# Editing an antibody Fv against a gamma-glutamylcyclotransferase family protein

The target is a gamma-glutamylcyclotransferase family protein.

Target sequence: MHHVFVYGTLRKEQTNAHYMQSAICIADKAWTYGKLFDTNEGYPAMTYSSEEKVYGEVYEVNDDILSKLDELEEYTGNAETDLYDRITQTVYVADREIEAYVYLAQDKNMLKKVIISGDWLKYQQGK

Starting Fv, numbered sequentially along each chain: VH: EVQLVESGGGLVQPGGSLRLSCAASGFERNVGTYSWVRQAPGKGPEWVANIMSRTGFTHYVDSVKGRFTISRDNAKNSLYLQMNSLRAEDTAVYYCARLRLPSNYFAYWGQGTLVTVSS VL: DIQMTQSPSSLSASVGDRVTVTCRASEFVNFSLNWYQQKPGKAPKVLIYAADNLASGVPSRFSGSGSGTDFTLTISSLQPEDFATYYCQQNFLGRVTFGQGTKLEIK

Modelled complex:
């Protein structure tokens, strides 16, 4: 079993939420250090930041679900072809810290527009 | 330079079977999510099935479940649709397509192959 | 399944006109709405994805808007090559459906 922090299209009521259908949501309000961007491709991407926050959800997933998420996010471990990199990072939930996988932008050209709130759902509401 | 080319269409009787092929020239092997999308004469497109190349994960429209099977041969960089128990309403041009993920749109299309199901 | 209803089913316009086509989903689809152009004898070609993102190589006279259930495709200055049928397509939660199409005829 793995913990995954999701901040974009995998979140509840987002276009790819069905990938998480059989996963266990262990936190529906979480954040991690990072900077969030609109890719102008219909999905967000984040980079690491020690100063800013990205908001999302934490799920517990098995190996089968993780493999599908890696394929959706185009992560193989090959930086030349991957869309996202998958790293382990501390995620903060109300009264605890969780080590979770986070998908970070692999190519800085994806980073089109800063999302100041750090929250993809809030950003979409203002569209 | 990338290209999707369908083949294997033709005339078949109701209840028959047919196998469509799609060559995915120029696309990286073992990568991508591919689809079959069909269009009956004078109608809008209808999505039929998806397959993820690495996991082999598939989704089907309800009307074809149990009758059609999408598959992929990563070594040949080819996509297939096995169609069994064909019905008149399966008559359509069948397109091979490649999705752009995670935004989920059909970024590349072949030119289609015609399947006619008629007595 | 989520049904997609397009309006109008057909229209005629002159070169240089501004045209709009609408698409209504029977259920909430958030921003998960794409637009395609199809010319006779050809496969569809993506124009707009995720409601308002212009696909690569598509002229800037095309634009999309909307969210939830109501969506619009706009062509700001119609060109002779824009005569075609236009389809909307939703992809919310992995279930794909297309509209019935809008045929655009150019005078």
């Amino acid at each position: 079993m793995h913990h995954v922090f999701v901040y974009g299209t995998l979140r509840k009521e987002q276009t790819n939420a069905h990938y998480m259908q059989s996963a266990i949501c262990i936190a529906d309000k979480a954040w991690t250090y990072g900077k969030l961007f609109d890719t102008n491709e219909g999905y967000p991407a984040m980079t690491y930041s020690s100063e800013e926050k990205v908001y999302g959800e934490v799920y517990e997933v098995n190996d089968d679900i993780l493999s599908k998420l890696d394929e959706l996010e185009e992560y193989t471990g090959n930086a030349e072809t991957d869309l996202y990199d998958r790293i382990t990072q501390t995620v903060y939930v109300a009264d605890r810290e969780i080590e979770a996988y986070v998908y970070l932008a692999q190519d800085k050209n994806m980073l089109k527009k800063v999302i100041i709130s750090g929250d993809w759902l809030k950003y979409q509401q203002g569209k | 330079e990338v290209q999707l080319v369908e083949s294997g269409g033709g005339l078949v009787q109701p209840g028959g079977s047919l196998r469509l092929s799609c060559a995915a020239s120029g696309f990286e092997r073992n990568v991508g999510t591919y689809s079959w999308v069909r269009q009956a004469p004078g109608k809008g497109p209808e999505w039929v099935a998806n397959i993820m190349s690495r996991t082999g994960f598939t989704h089907y429209v309800d009307s074809v479940k149990g009758r059609f099977t999408i598959s992929r041969d990563n070594a040949k960089n080819s996509l297939y649709l096995q169609m069994n128990s064909l019905r008149a309403e399966d008559t359509a041009v069948y397109y091979c397509a490649r999705l752009r993920l995670p935004s989920n749109y059909f970024a590349y299309w072949g030119q289609g192959t015609l399947v006619t199901v008629s007595s | 399944d989520i049904q997609m209803t397009q309006s109008p089913s057909s229209l005629s316009a002159s070169v240089g006109d501004r045209v709009t086509v609408t698409c209504r989903a029977s259920e909430f689809v958030n921003f998960s709405l794409n637009w395609y152009q199809q010319k006779p004898g050809k496969a569809p070609k993506v124009l707009i994805y995720a409601a308002d993102n212009l696909a690569s190589g598509v002229p800037s006279r095309f634009s999309g808007s909307g969210s939830g259930t109501d969506f619009t495709l706009t062509i700001s200055s119609l060109q002779p090559e824009d005569f075609a049928t236009y389809y909307c397509q939703q992809n919310f939660l992995g279930r794909v459906t297309f509209g019935q199409g809008t045929k655009l005829e150019i005078k």

All structures and binding effects here are computed rather than measured, and they may be mistaken.

## CDR-H3, CDR-H1 and the light-chain loops

The first step is heavy-chain P102N in CDR-H3. The proline rests against target Y43 and L72, and its backbone hydrogen-bonds to target N16. Predicted affinity falls sharply, so the starting design remains the parent sequence. The variant cannot be placed reliably on the target. A small polar amide is probably a poor partner for this aromatic and aliphatic patch.

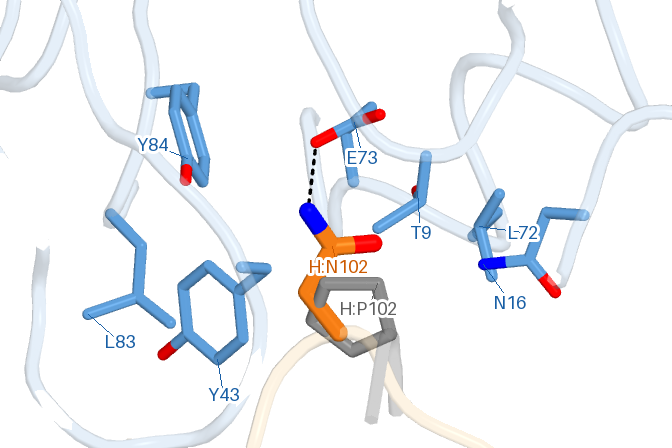
Heavy-chain P102N near target N16, Y43 and L72, with the old side chain gray, the new one orange and target residues blue. Dashes in these pictures mark polar contacts in a single prediction; the discussion ignores those that don't recur across predictions.

The next step pairs heavy-chain G32S with light-chain G94V. The first glycine only grazes target E71, and the second target T15 and H18. The pair is expected to hurt badly and is dropped. The valine leans on target H18, while the serine remains marginal. Nearby, heavy-chain R29 gains a salt bridge to target E74, but heavy-chain M52 leaves target Y19 and light-chain Y49 loses its hydrogen bond to target E41. Replacing either glycine may distort its loop.

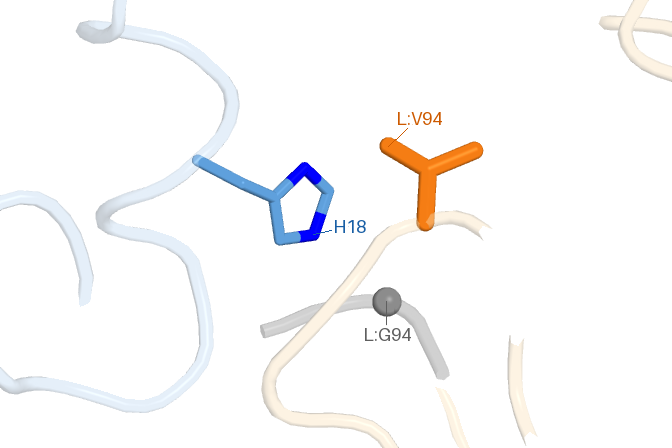
Light-chain G94V beside target H18.

Light-chain F31L replaces a CDR-L1 ring that lies against target Q124. The variant is predicted to bind worse and is set aside. Leucine still reaches that glutamine, but may cover it less well than a flat ring.

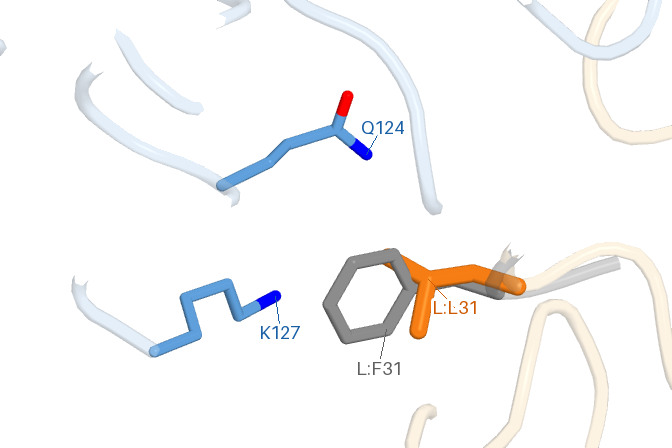
Light-chain F31L with target Q124 and K127.

Light-chain F92Y adds a hydroxyl to the CDR-L3 ring spanning target E13, Q14 and T15. Predicted binding is essentially unchanged, and the parent sequence stands. Tyrosine hydrogen-bonds to the backbone of target E13 but gives up contact with target Q14, plausibly an even trade.

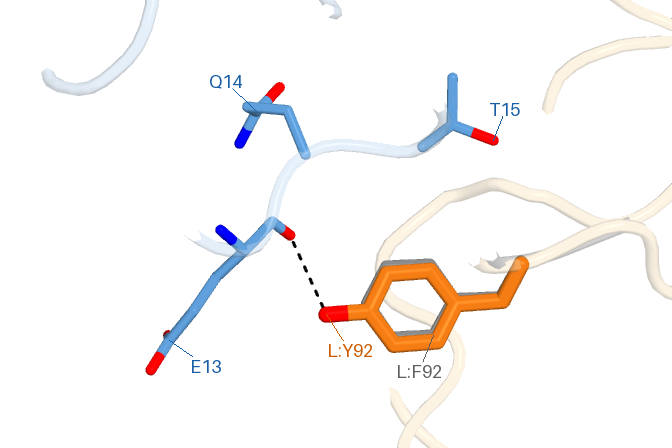
Light-chain F92Y against target E13, Q14 and T15.

Heavy-chain P102W is then combined with light-chain F31D, Y49V and L93Y. On the target, the proline contacts N16, Y43 and L72, the phenylalanine Q124, the tyrosine E41, and the leucine T15, A17 and H18. The combination is predicted to diminish binding and is discarded.

Tryptophan extends to target L10 and E73, aspartate hydrogen-bonds to target Q124, and the new tyrosine adds contact with target E13. Valine touches target E41 without hydrogen bonding, and heavy-chain S103, heavy-chain N104 and light-chain N30 also lose hydrogen bonds. Those losses may outweigh the added contact, though no single edit can be blamed.

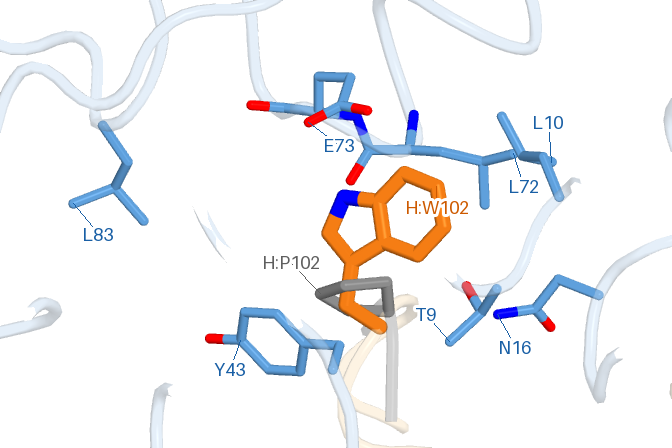
Heavy-chain P102W among target L10, N16, Y43, L72 and E73.

Light-chain N30P and N53D alter, respectively, a hydrogen-bond partner of the target E13 backbone and a residue skimming target N40, E41 and G42. Predicted affinity falls steeply, and neither edit is kept. No dependable model of the complex emerges. Proline cannot donate a hydrogen bond and may bend the loop, while aspartate may be repelled by target E41.

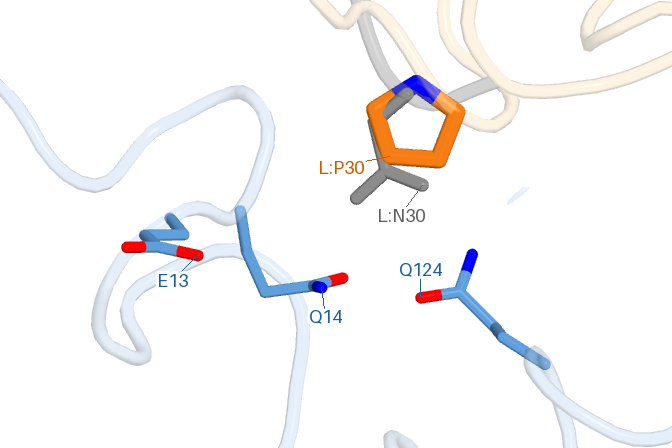
Light-chain N30P, overlaid on the parent sequence's pose, near target E13, Q14 and Q124.

## Around target E71 and E41

Heavy-chain V31S and R54L are made together. The valine has no persistent target contact, whereas the arginine lies along target E71, bonds to it through its backbone and also hydrogen-bonds to the target Y75 backbone. This step is predicted to boost binding, and the variant becomes the parent sequence.

Leucine keeps both interactions with target E71 but loses the bond to target Y75, and serine finds no stable partner. Heavy-chain R29 gains a salt bridge to target E74, and light-chain N53 settles against target E41. The loops may seat better, but the two edits cannot be separated, and the same salt bridge appeared with the rejected glycine edits.

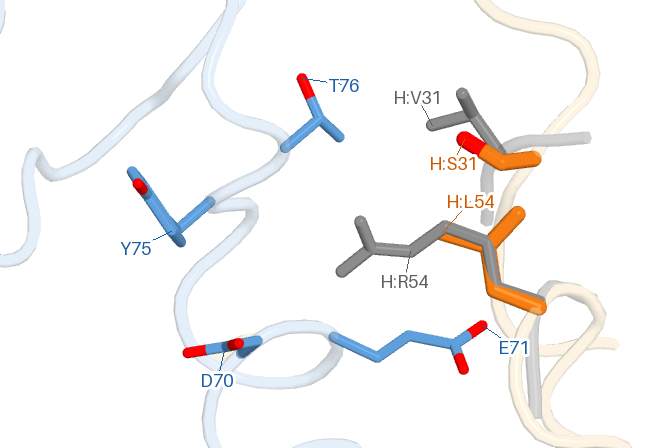
Heavy-chain R54L and V31S with target D70, E71, Y75 and T76.

Light-chain N53I changes the CDR-L2 asparagine that now touches target E41. The edit is expected to help and joins the parent sequence. Isoleucine touches the same residue, so the contacts alone do not explain the gain. A nonpolar group may suit the glutamate's carbon stem, which would also fit the poor result for the pair containing aspartate here.

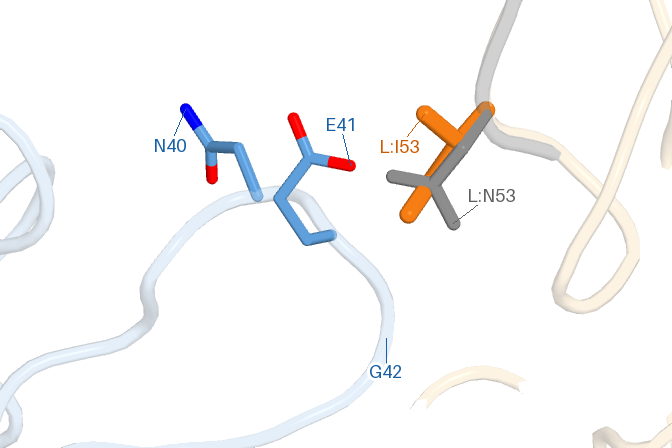
Light-chain N53I beside target N40, E41 and G42.

## CDR-L3, CDR-H3 and CDR-H2

Light-chain F92Y recurs in the updated parent sequence, where phenylalanine still covers target E13, Q14 and T15. Predicted affinity holds level, and phenylalanine stays. Tyrosine again exchanges contact with target Q14 for a bond to the target E13 backbone, apparently without net benefit.

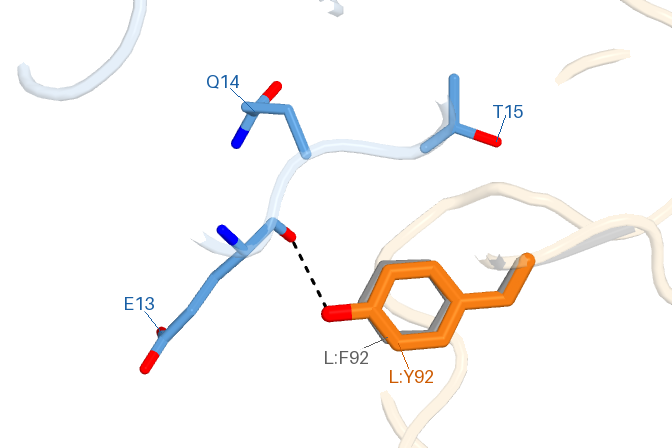
Light-chain F92Y alongside target E13, Q14 and T15.

The following step combines heavy-chain S103V and N104W with light-chain S32N and F92W. The first three original residues hydrogen-bond to the target's E41 backbone, N16 and T15, respectively, and the phenylalanine spans target E13 to T15. The variant is predicted to bind worse and is not retained.

Valine contacts target G42 and Y43, and asparagine rests on target T15, but both serine hydrogen bonds disappear. Heavy-chain W104 still bonds to target N16 and adds target Y19, while light-chain W92 keeps the old ring's partners. Extra bulk seems not to repay the lost bonds.

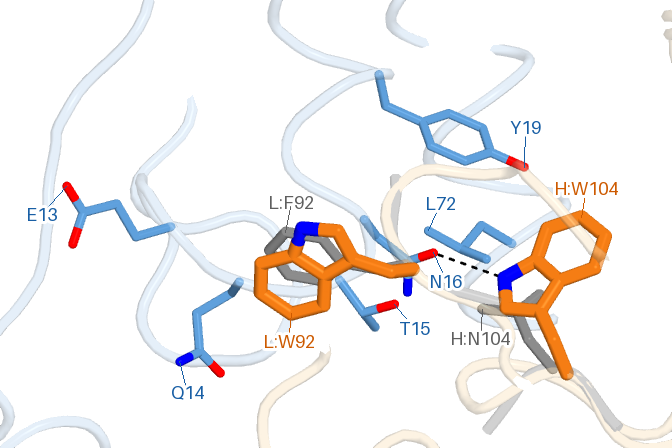
Light-chain F92W and heavy-chain N104W with target E13, Q14, T15, N16 and Y19.

Heavy-chain T55V swaps a hydroxyl for a methyl in CDR-H2. The threonine sits against target S67 and K68 and bonds to target E71 through both side chain and backbone. Little change in binding is predicted, so the parent sequence is unaltered. Valine preserves these interactions except the side-chain bond, which therefore appears dispensable.

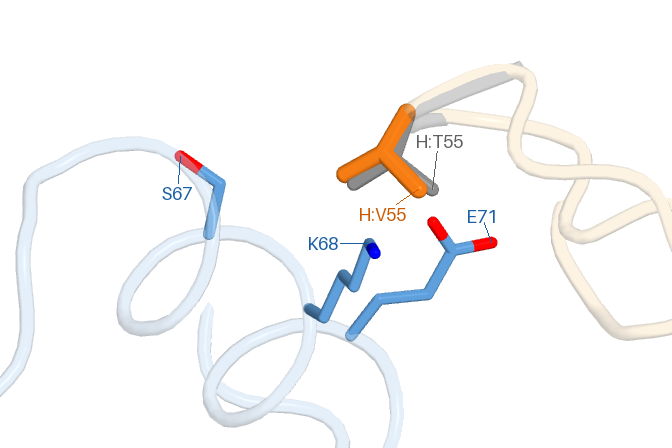
Heavy-chain T55V near target S67, K68 and E71.

Heavy-chain G32A, T55V and P102K then accompany light-chain N91D. On the target, the glycine brushes E71, the threonine meets S67, K68 and E71, the proline contacts N16, Y43, L72 and L83, and the asparagine's backbone bonds to T15. Predicted affinity rises, and all four edits enter the parent sequence.

Lysine forms a salt bridge with target E73, lies against target Y43, L72 and Y84, and keeps the backbone bond to target N16. Aspartate hydrogen-bonds to target T15, alanine stays peripheral, and heavy-chain L101 gains contact with target E74. Unlike asparagine or tryptophan, lysine offers a slender nonpolar stem with a positive tip, which may suit this site. Its share is uncertain, since only the neutral T55V edit has been tested alone.

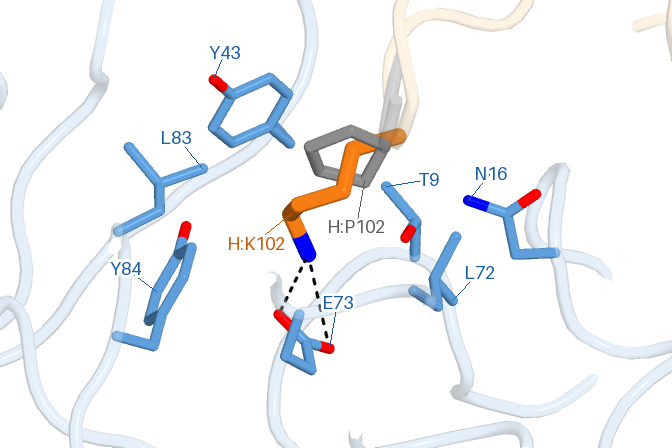
Heavy-chain P102K among target N16, Y43, L72, E73 and Y84.

Heavy-chain S103P and N104L replace the side chains that hydrogen-bond to the target's E41 backbone and N16. These edits are expected to hurt and are left out. Proline makes only glancing contact and leucine none that lasts, while heavy-chain K102 loses its backbone bond to target N16. The original polar pair probably helps hold CDR-H3 in place.

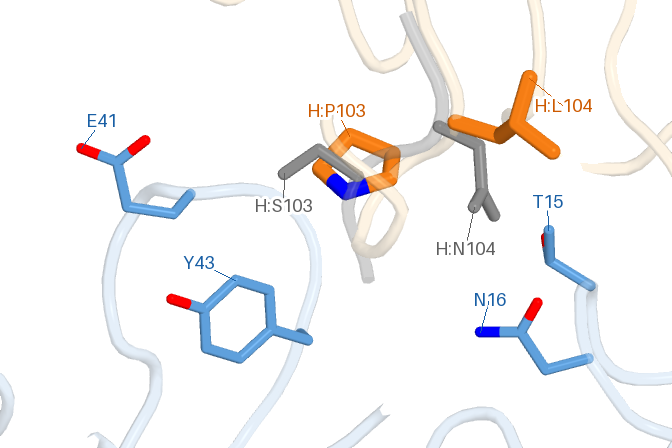
Heavy-chain S103P and N104L with target T15, N16, E41 and Y43.

Heavy-chain M52L, S53L and F57L are joined by light-chain D91E. On the target, the methionine touches Y19, K68 and E71, the serine bonds to E71, the phenylalanine rests on K68, and the aspartate bonds to T15. The set is predicted to diminish binding greatly and is rejected.

Heavy-chain L52 retains only target E71, and heavy-chain L53 bonds to that residue through its backbone alone. Heavy-chain L57 and light-chain E91 keep their predecessors' partners, but heavy-chain L101 leaves target E74. A looser CDR-H2 fit is a plausible cause, although no edit is isolated.

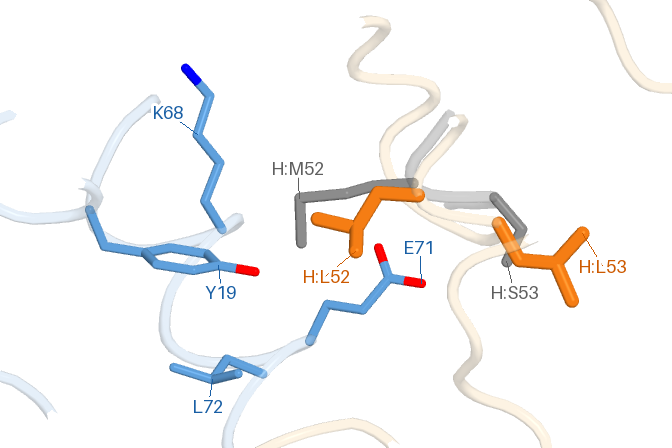
Heavy-chain M52L and S53L beside target Y19, K68, E71 and L72.

## The whole interface

The best design carries heavy-chain V31S, G32A, R54L, T55V and P102K with light-chain N53I and N91D. It is predicted to bind far better than the starting Fv, and its interface is modelled with confidence.

Final sequence: VH: EVQLVESGGGLVQPGGSLRLSCAASGFERNSATYSWVRQAPGKGPEWVANIMSLVGFTHYVDSVKGRFTISRDNAKNSLYLQMNSLRAEDTAVYYCARLRLKSNYFAYWGQGTLVTVSS VL: DIQMTQSPSSLSASVGDRVTVTCRASEFVNFSLNWYQQKPGKAPKVLIYAADILASGVPSRFSGSGSGTDFTLTISSLQPEDFATYYCQQDFLGRVTFGQGTKLEIK

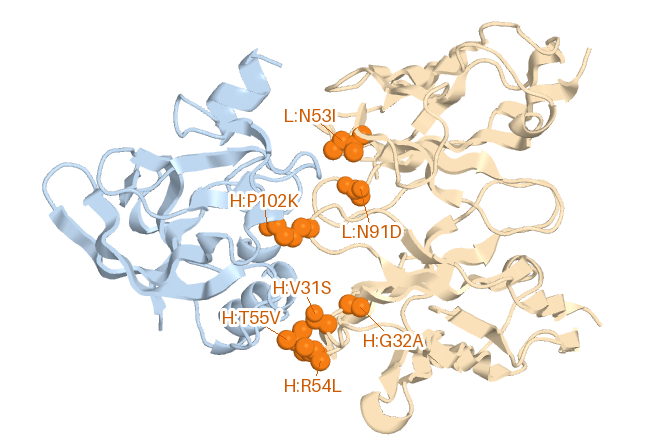
The final complex, with the target pale blue, the binder pale orange and side chains that differ from the start as orange spheres.

In CDR-H3, the predictions favor a long, positive side chain at heavy-chain 102, crossing target Y43 and L72 to reach target E73. Beside it they favor the small hydrogen-bonding residues heavy-chain S103 and N104. Along the target helix bearing K68 and E71, they favor keeping heavy-chain M52, S53 and F57, while heavy-chain 54 and 55 can be aliphatic and still bond through their backbones. Most of these preferences rest on grouped edits.

On the light-chain side, single edits support isoleucine at 53, phenylalanine over leucine at 31, and either phenylalanine or tyrosine at 92. Light-chain S32, D91 and the L93 backbone supply hydrogen bonds to target T15, and light-chain Y49 bonds to target E41.

The predictions argue against asparagine at heavy-chain 102. More tentatively, they disfavor an acid beside target E41, proline at light-chain 30 or heavy-chain 103, the pairing of heavy-chain G32S with light-chain G94V, and trading the interface serines' hydrogen bonds for bulk.